Mutating a nanobody against a GNAT family acetyltransferase from Bacillota

Target acetyltransferase: MEQLQFLPFDKSMLQECVDLYQQVFSKEPWFDCDERSDVESYFINFYNLNKFAGYVLKRDDKIIALSLGFLKPWIKGEEYYIDQFCVDYSCQGKGIGSFLLNSIKNDLAQKNIHAMMLNTEKDYPSYQFYIKNGFLCFQDIRVLGCEF

Starting nanobody, numbered sequentially along the chain: EVQLVESGGGLVQPGGSLRLSCAASGFTISINPMAWFRQAPGKEREGVSGIVAAIDFTYYADSVKGRFTISSDNAKNTVYLQMNSLRPEDTAVYYCARASNNYYVLTEEESYKYWGKGTLVTVSS

Folding the sequences together gives this model.
């Protein structure tokens, strides 16, 4: 049956979303070899965040794209921080990612949230995708990490 | 203001054809899920066909597959329903609808927030 659904991520979708994540990120340019149990734990931990926000796009009862993140507070309100965003390999290049972003913007606007944030690799195709979809590069900001 | 205006309804003989138009204003049809619904006298409103032009997605109710074709002209901000091989059971008021801005399931009437006033199609000898 032909169907399109835009839904909040729900725990019942966990296994299918983990499948999609691994399918996408095991291929170029990422070539990730993450253990499935680690990916499952990551999704579960995000789902359990107090400010969790996640979205799926389903076509014909199959999840073909997902967004995983949280609502990050700041002085003027909240913004949606996208931690993961992936589109089924066979559906890439067909406007699915842009459509999901637009659907998320519409839902966030209903909740009086008008900003999205993310980090992405400078040289990956995903950077150009986000720029094309209206994201701005903050050239004077640095992402800093400290391991110990 | 979101507005949807249907046109193209009328009286047609069985086996005939009609083309319905839905002119949209206040939003862009290509990035919004759009659908045609119909309601025959004494019956519940039912989904006929839907389109999401931006991702080249269409669906059809089983009762109209192969006979009806949904399409859009994004420059005119208009959705069409080409109805061929019409049958008396296709007689109904046809409504154009746009999905809500939040979560949706495109084949379900509850997912549609914005509706036109409808156009009557009568298929009779």
């Amino acid at each position: 049956m032909e169907q399109l659904q835009f839904l909040p991520f729900d725990k019942s979708m966990l296994q299918e979303c983990v499948d999609l994540y691994q399918q996408v990120f095991s291929k170029e340019p990422w070539f990730d070899c993450d253990e499935r149990s680690d990916v499952e734990s990551y999704f579960i931990n995000f789902y359990n965040l107090n400010k969790f926000a996640g979205y799926v796009l389903k076509r014909d009862d199959k999840i073909i794209a997902l967004s995983l993140g949280f609502l990050k507070p700041w002085i003027k309100g909240e913004e949606y921080y996208i931690d993961q965003f992936c589109v089924d390999y066979s559906c890439q290049g067909k406007g699915i990612g842009s459509f999901l972003l637009n659907s998320i913007k519409n839902d966030l606007a209903q909740k009086n949230i008008h900003a999205m944030m993310l980090n992405t690799e400078k040289d990956y195709p995903s950077y150009q995708f986000y720029i094309k979809n209206g994201f701005l590069c903050f050239q004077d900001i640095r992402v800093l990490g400290c391991e110990f | 203001e979101v507005q949807l205006v249907e046109s193209g309804g009328g009286l047609v003989q069985p086996g005939g054809s009609l083309r319905l138009s839905c002119a949209a204003s206040g939003f862009t049809i290509s990035i919004n899920p759009m659908a045609w619904f119909r309601q025959a006298p004494g019956k519940e409103r039912e989904g006929v066909s839907g389109i999401v032009a931006a991702i080249d997605f269409t669906y059809y109710a089983d009762s109209v597959k192969g006979r009806f074709t949904i399409s859009s002209d994004n420059a005119k901000n208009t959705v069409y329903l080409q109805m061929n091989s019409l049958r008396p059971e296709d007689t109904a008021v046809y409504y154009c609808a746009r999905a809500s801005n939040n979560y949706y399931v495109l084949t379900e009437e509850e997912s549609y927030k914005y509706w036109g006033k409808g156009t009557l199609v009568t298929v009779s000898s």

All structures and binding changes here come from a model's prediction of each variant's interface, not from measurement.

What happens on changing the nanobody's asparagine 32 to leucine, where CDR1 grazes the target's Asn106? The mutation is predicted to impair binding. Leucine makes the same faint contact, while the nanobody's Tyr104 loses touch with target Gln5. A hydrophobic group probably gains little at this polar edge.

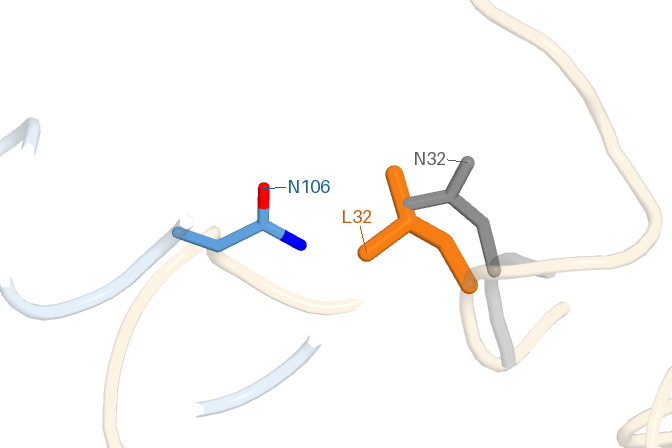
Asparagine 32 (gray) to leucine (orange), with the target's Asn106 in blue. Dashes in these pictures mark polar contacts in a single prediction; the description keeps to bonds found in a majority of the models.

How does tyrosine 59 to phenylalanine fare, given that this CDR2 ring rests against target Glu2? The calculation favors it, and it becomes the current lead. Phenylalanine keeps the Glu2 contact, though the nanobody's Val52 slips off target Leu4. The hydroxyl seems dispensable, but the contacts do not explain the gain.

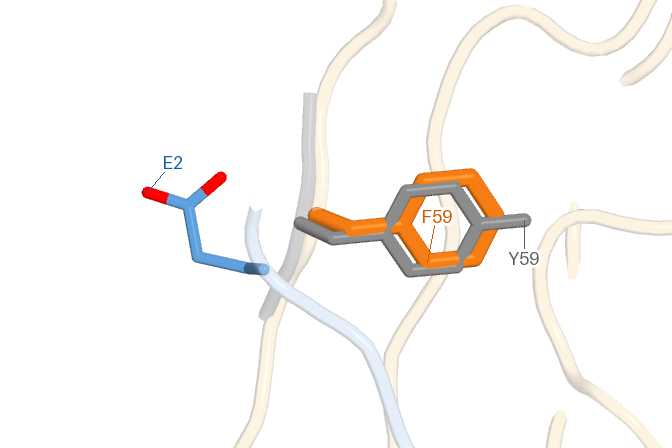
Tyrosine 59 to phenylalanine, beside target Glu2.

What about asparagine 32 to aspartate, putting a charge in that light contact with target Asn106? This variant is less likely to bind than the current lead, by the model. Aspartate only brushes target Asn102 and Asn106, and the nanobody's Val105 picks up target Gln3. The charge may lack a suitable partner.

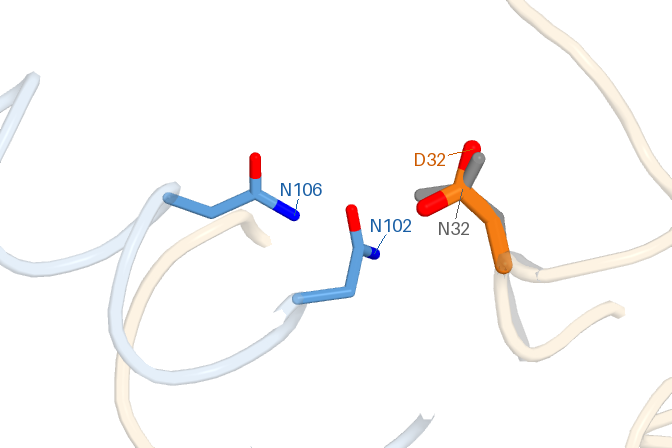
Asparagine 32 to aspartate, near target Asn102 and Asn106.

In CDR3, Tyr103 lies against the target's Phe6, Leu7, Pro8, Tyr55 and Asp107. What does tyrosine 103 to tryptophan do? It is disfavored by the calculation. Tryptophan only skims the first three and loses the other two, although the nanobody's Phe59 gains target Met1. The larger ring probably cannot settle where tyrosine fits.

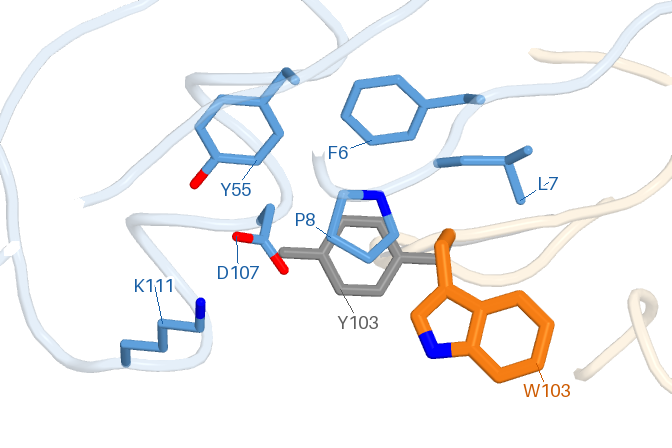
Tyrosine 103 to tryptophan, with target Phe6, Leu7, Pro8, Tyr55, Asp107 and Lys111.

What follows from proline 33 to methionine, where CDR1 meets Phe99 on a target helix? Binding is predicted to suffer greatly. The model cannot place the nanobody reliably, so there are no new contacts to read. Proline's compact ring may both shape the loop and suit the space available.

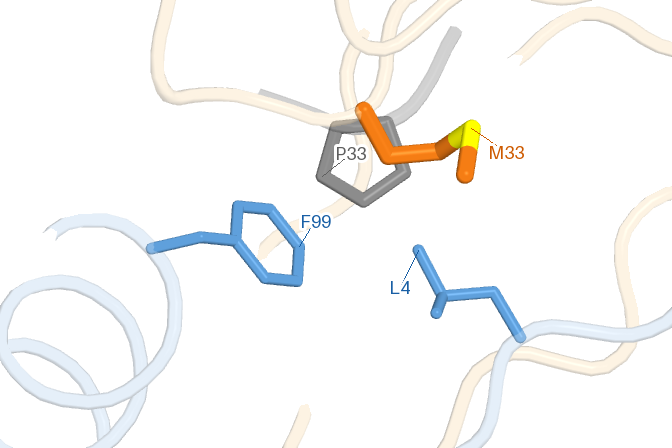
Proline 33 to methionine, with target Leu4 and Phe99.

The nanobody's Tyr104, in CDR3, pairs its backbone with target Phe6, presses on Phe6 and Phe99, and hydrogen bonds to Ser103. How does tyrosine 104 to leucine compare? It is far less likely to bind, by the model. Only the backbone bond survives here. Elsewhere the nanobody's Ile31 gains a contact, but its Asn101 and Leu106 each lose a hydrogen bond. Leucine likely lacks the broad face needed to cover the target's aromatic rings.

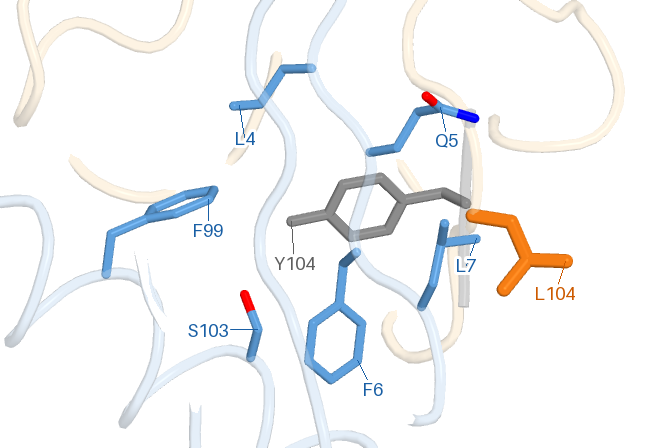
Tyrosine 104 to leucine, with target Phe6, Phe99, Ser103 and nearby residues.

And tyrosine 104 to arginine, replacing the same contacts with Phe6, Phe99 and Ser103? The calculation strongly disfavors it. Arginine keeps the backbone bond but lies against target Leu7 and Pro8, while the nanobody's Tyr103 leaves those two for target Phe99 and Ser103. This exchange suggests that a charged chain suits the aromatic patch poorly and rearranges the loop.

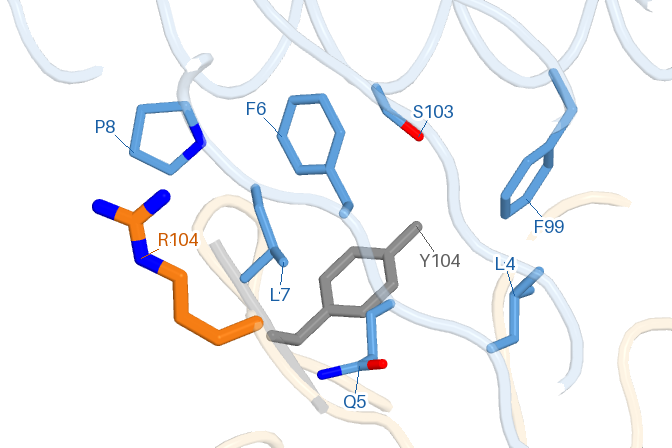
Tyrosine 104 to arginine, with target Phe6, Leu7, Pro8, Phe99 and Ser103.

Further along CDR3, Leu106 leans on target Leu4 and hydrogen bonds through its backbone to Gln3 and Leu4. What is the effect of leucine 106 to asparagine? It is predicted to impair binding severely, and no dependable complex emerges. A polar amide is probably a poor neighbor for the hydrophobic Leu4.

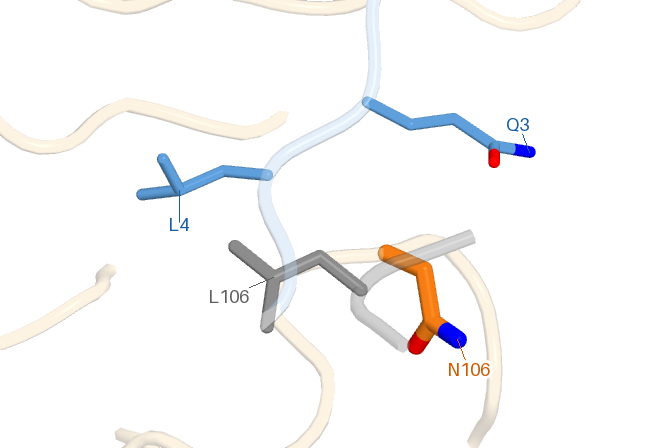
Leucine 106 to asparagine, beside target Gln3 and Leu4.

How about leucine 106 to valine, at the same contacts with target Gln3 and Leu4? This variant is more likely to bind, by the model, and becomes the current lead. Valine gives up the Gln3 bond but keeps both packing and backbone pairing with Leu4, and the backbone of the nanobody's Ile31 gains a bond to target Asn102. Hydrophobic and branched near the backbone, valine may favor the extended shape that pairs with a target strand.

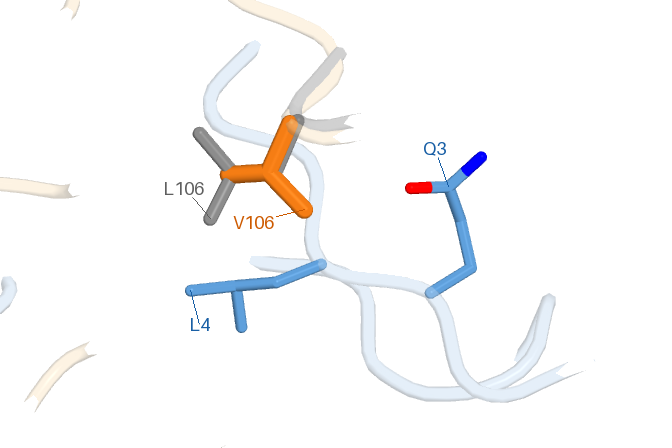
Leucine 106 to valine, beside target Gln3 and Leu4.

Phe57 in CDR2 covers target Glu2, Gln3 and Leu4. What comes of phenylalanine 57 to tyrosine? The calculation disfavors it by a wide margin. Tyrosine keeps those contacts, reaches target Arg59 and hydrogen bonds to the Glu2 backbone, while the nanobody's Thr107 loses its backbone bond to Gln3. Accommodating a polar group may cost more than the new bond returns, though the contacts hardly explain so large a drop.

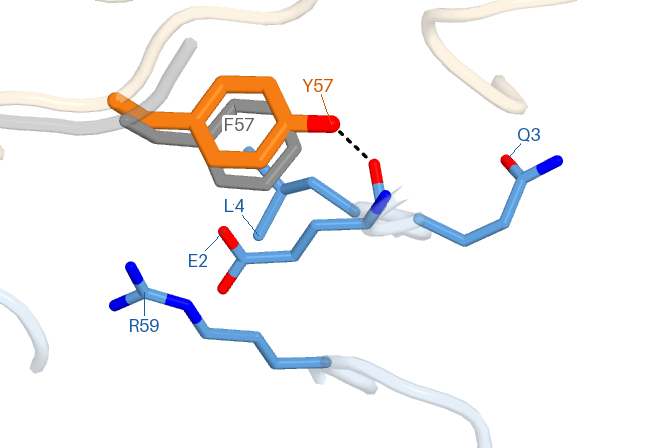
Phenylalanine 57 to tyrosine, with target Glu2, Gln3, Leu4 and Arg59.

In the current lead, the nanobody's Tyr104 packs and pairs with target Phe6 and hydrogen bonds to Ser103. What does tyrosine 104 to tryptophan bring? It is predicted to improve binding and becomes the current lead. Tryptophan retains the backbone pairing and spreads over target Leu4, Gln5, Phe6 and Phe99. That wider coverage apparently outweighs losing the Ser103 bond and the backbone bond from the nanobody's Thr107 to Gln3.

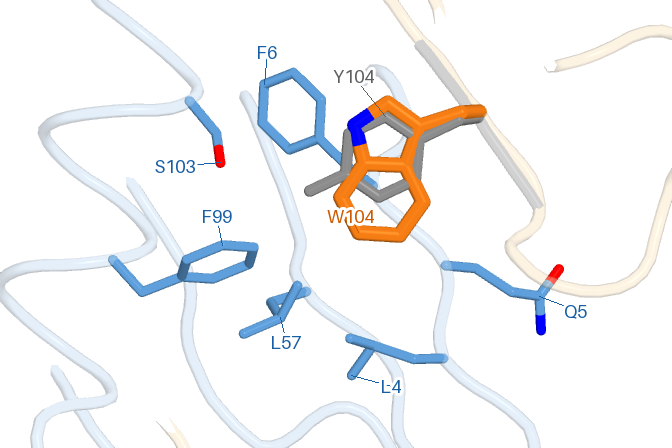
Tyrosine 104 to tryptophan, with target Leu4, Gln5, Phe6, Leu57, Phe99 and Ser103.

What changes with valine 105 to threonine, a CDR3 position resting on target Gln5? Predicted binding stays about level, so valine remains. Threonine keeps the contact and adds a hydrogen bond to Gln5, which may merely replace bonds both groups would otherwise make with water.

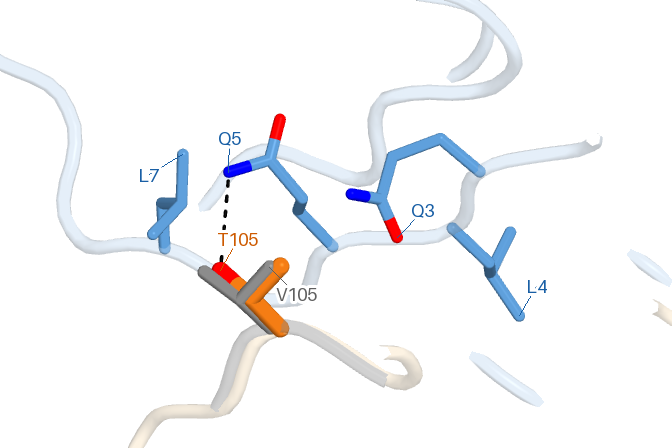
Valine 105 to threonine, with target Gln3, Leu4, Gln5 and Leu7.

Where does threonine 58 to histidine lead, at a CDR2 position that scarcely reaches target Glu2? The model finds it about as likely to bind, and the current lead stands. Histidine is just as marginal a contact, so this side chain probably contributes little.

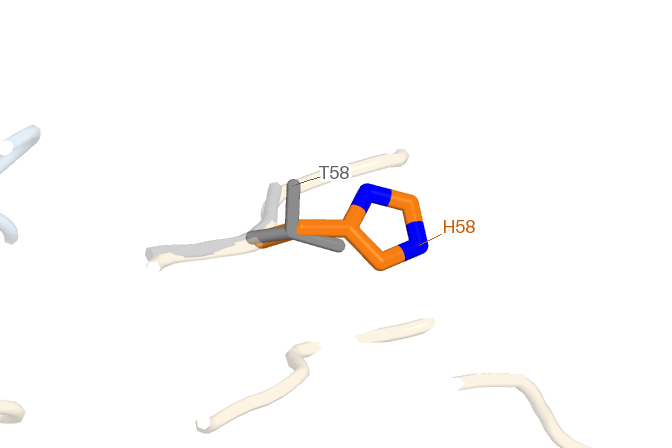
Threonine 58 to histidine, with no target residue close enough to be drawn.

The nanobody's Trp104 spans target Leu4, Gln5, Phe6 and Phe99. How does tryptophan 104 to methionine fare? A large loss of binding is predicted. Methionine holds on to Phe6 alone. The nanobody gains hydrogen bonds at Asn102 and Thr107, but loses the one at Ile31 and the contact between its Val52 and target Leu4. As with leucine, hydrophobicity without a broad ring seems insufficient.

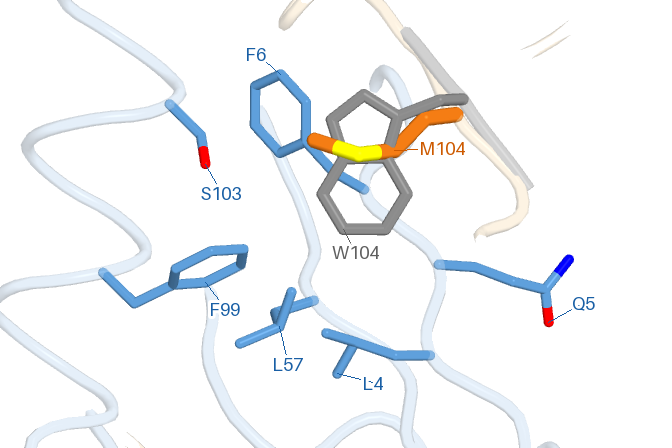
Tryptophan 104 to methionine, with target Leu4, Gln5, Phe6, Leu57, Phe99 and Ser103.

And tryptophan 104 to glutamine, over the same four target residues? This variant is much less likely to bind, by the model. Glutamine keeps the backbone bond but turns to target Leu7, and the nanobody's Tyr103 leaves Leu7 and Pro8 and bonds to Ser103. The rearrangement resembles arginine's, suggesting that an aromatic ring here helps keep the loop in place.

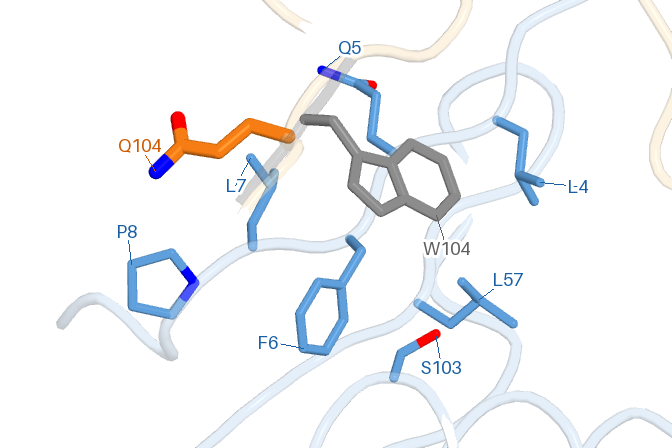
Tryptophan 104 to glutamine, with target Leu4, Phe6, Leu7, Pro8 and Ser103.

What results from phenylalanine 57 to histidine, where the CDR2 ring covers target Glu2, Gln3 and Leu4? It is heavily disfavored by the calculation. Histidine keeps Glu2 and Leu4 but trades Gln3 for Arg59. Since tyrosine also fares poorly, the site appears to prefer a wholly nonpolar ring.

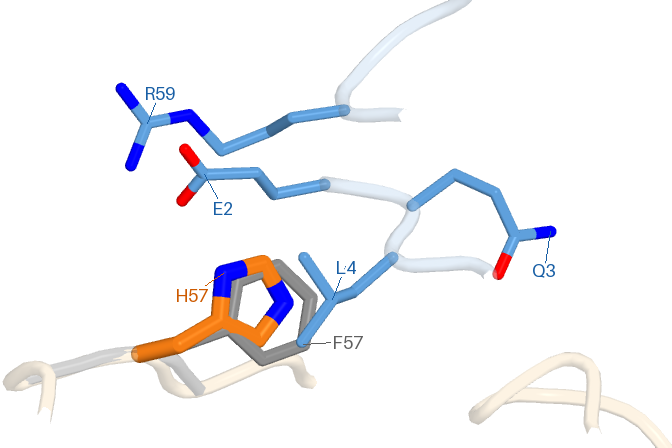
Phenylalanine 57 to histidine, with target Glu2, Gln3, Leu4 and Arg59.

Val52 in CDR2 sits against target Leu4 and Phe99. What does valine 52 to histidine do? It is predicted to impair binding sharply, leaving the nanobody without a trustworthy placement. A larger, polar ring probably fits badly against these two hydrophobic side chains.

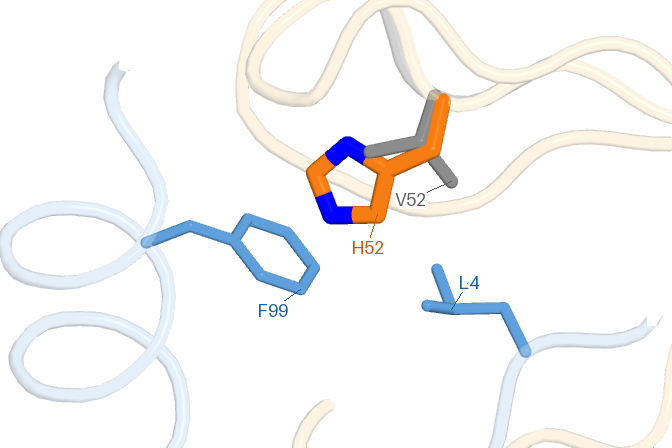
Valine 52 to histidine, laid onto the earlier design's pose, with target Leu4 and Phe99.

The best design combines tyrosine 59 to phenylalanine, leucine 106 to valine and tyrosine 104 to tryptophan. By the model, it is far more likely to bind than the starting nanobody, and its interface is predicted with confidence.

Final nanobody: EVQLVESGGGLVQPGGSLRLSCAASGFTISINPMAWFRQAPGKEREGVSGIVAAIDFTFYADSVKGRFTISSDNAKNTVYLQMNSLRPEDTAVYYCARASNNYWVVTEEESYKYWGKGTLVTVSS

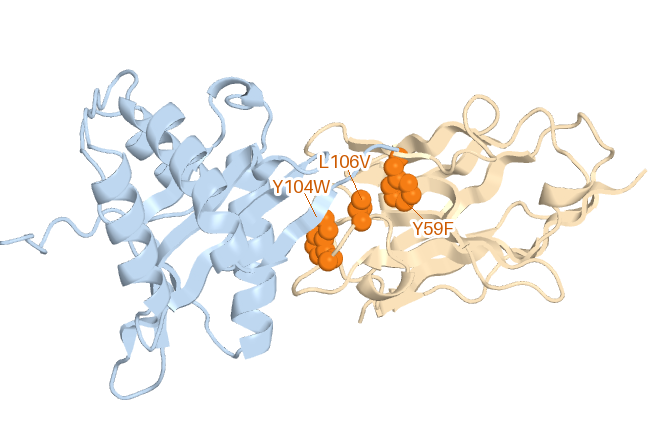
The final complex, with the target in pale blue, the nanobody in pale orange and the mutated side chains as orange spheres.

The predictions favor a binder that pairs its backbone with the target strand at Leu4 and Phe6 and covers the hydrophobic patch those residues form with Phe99. In CDR3, that means a broad aromatic at 104, preferably tryptophan, a compact hydrophobic residue such as valine at 106, and tyrosine at 103 reaching Pro8, Tyr55 and Asp107. In CDR2, they favor valine at 52 and phenylalanine at 57 and 59, alongside the untested Ile55, which also rests on the patch. In CDR1, Asn32 and Pro33 are best kept, while positions 58 and 105 tolerate the mutations tried.

The calculation disfavors polar replacements at 52, 57 and 106, nonaromatic residues at 104, and extra bulk at 33 or 103. It gives no net reward to the added hydrogen bonds at 57 and 105, so well-fitted nonpolar contact looks like the more promising route on this surface.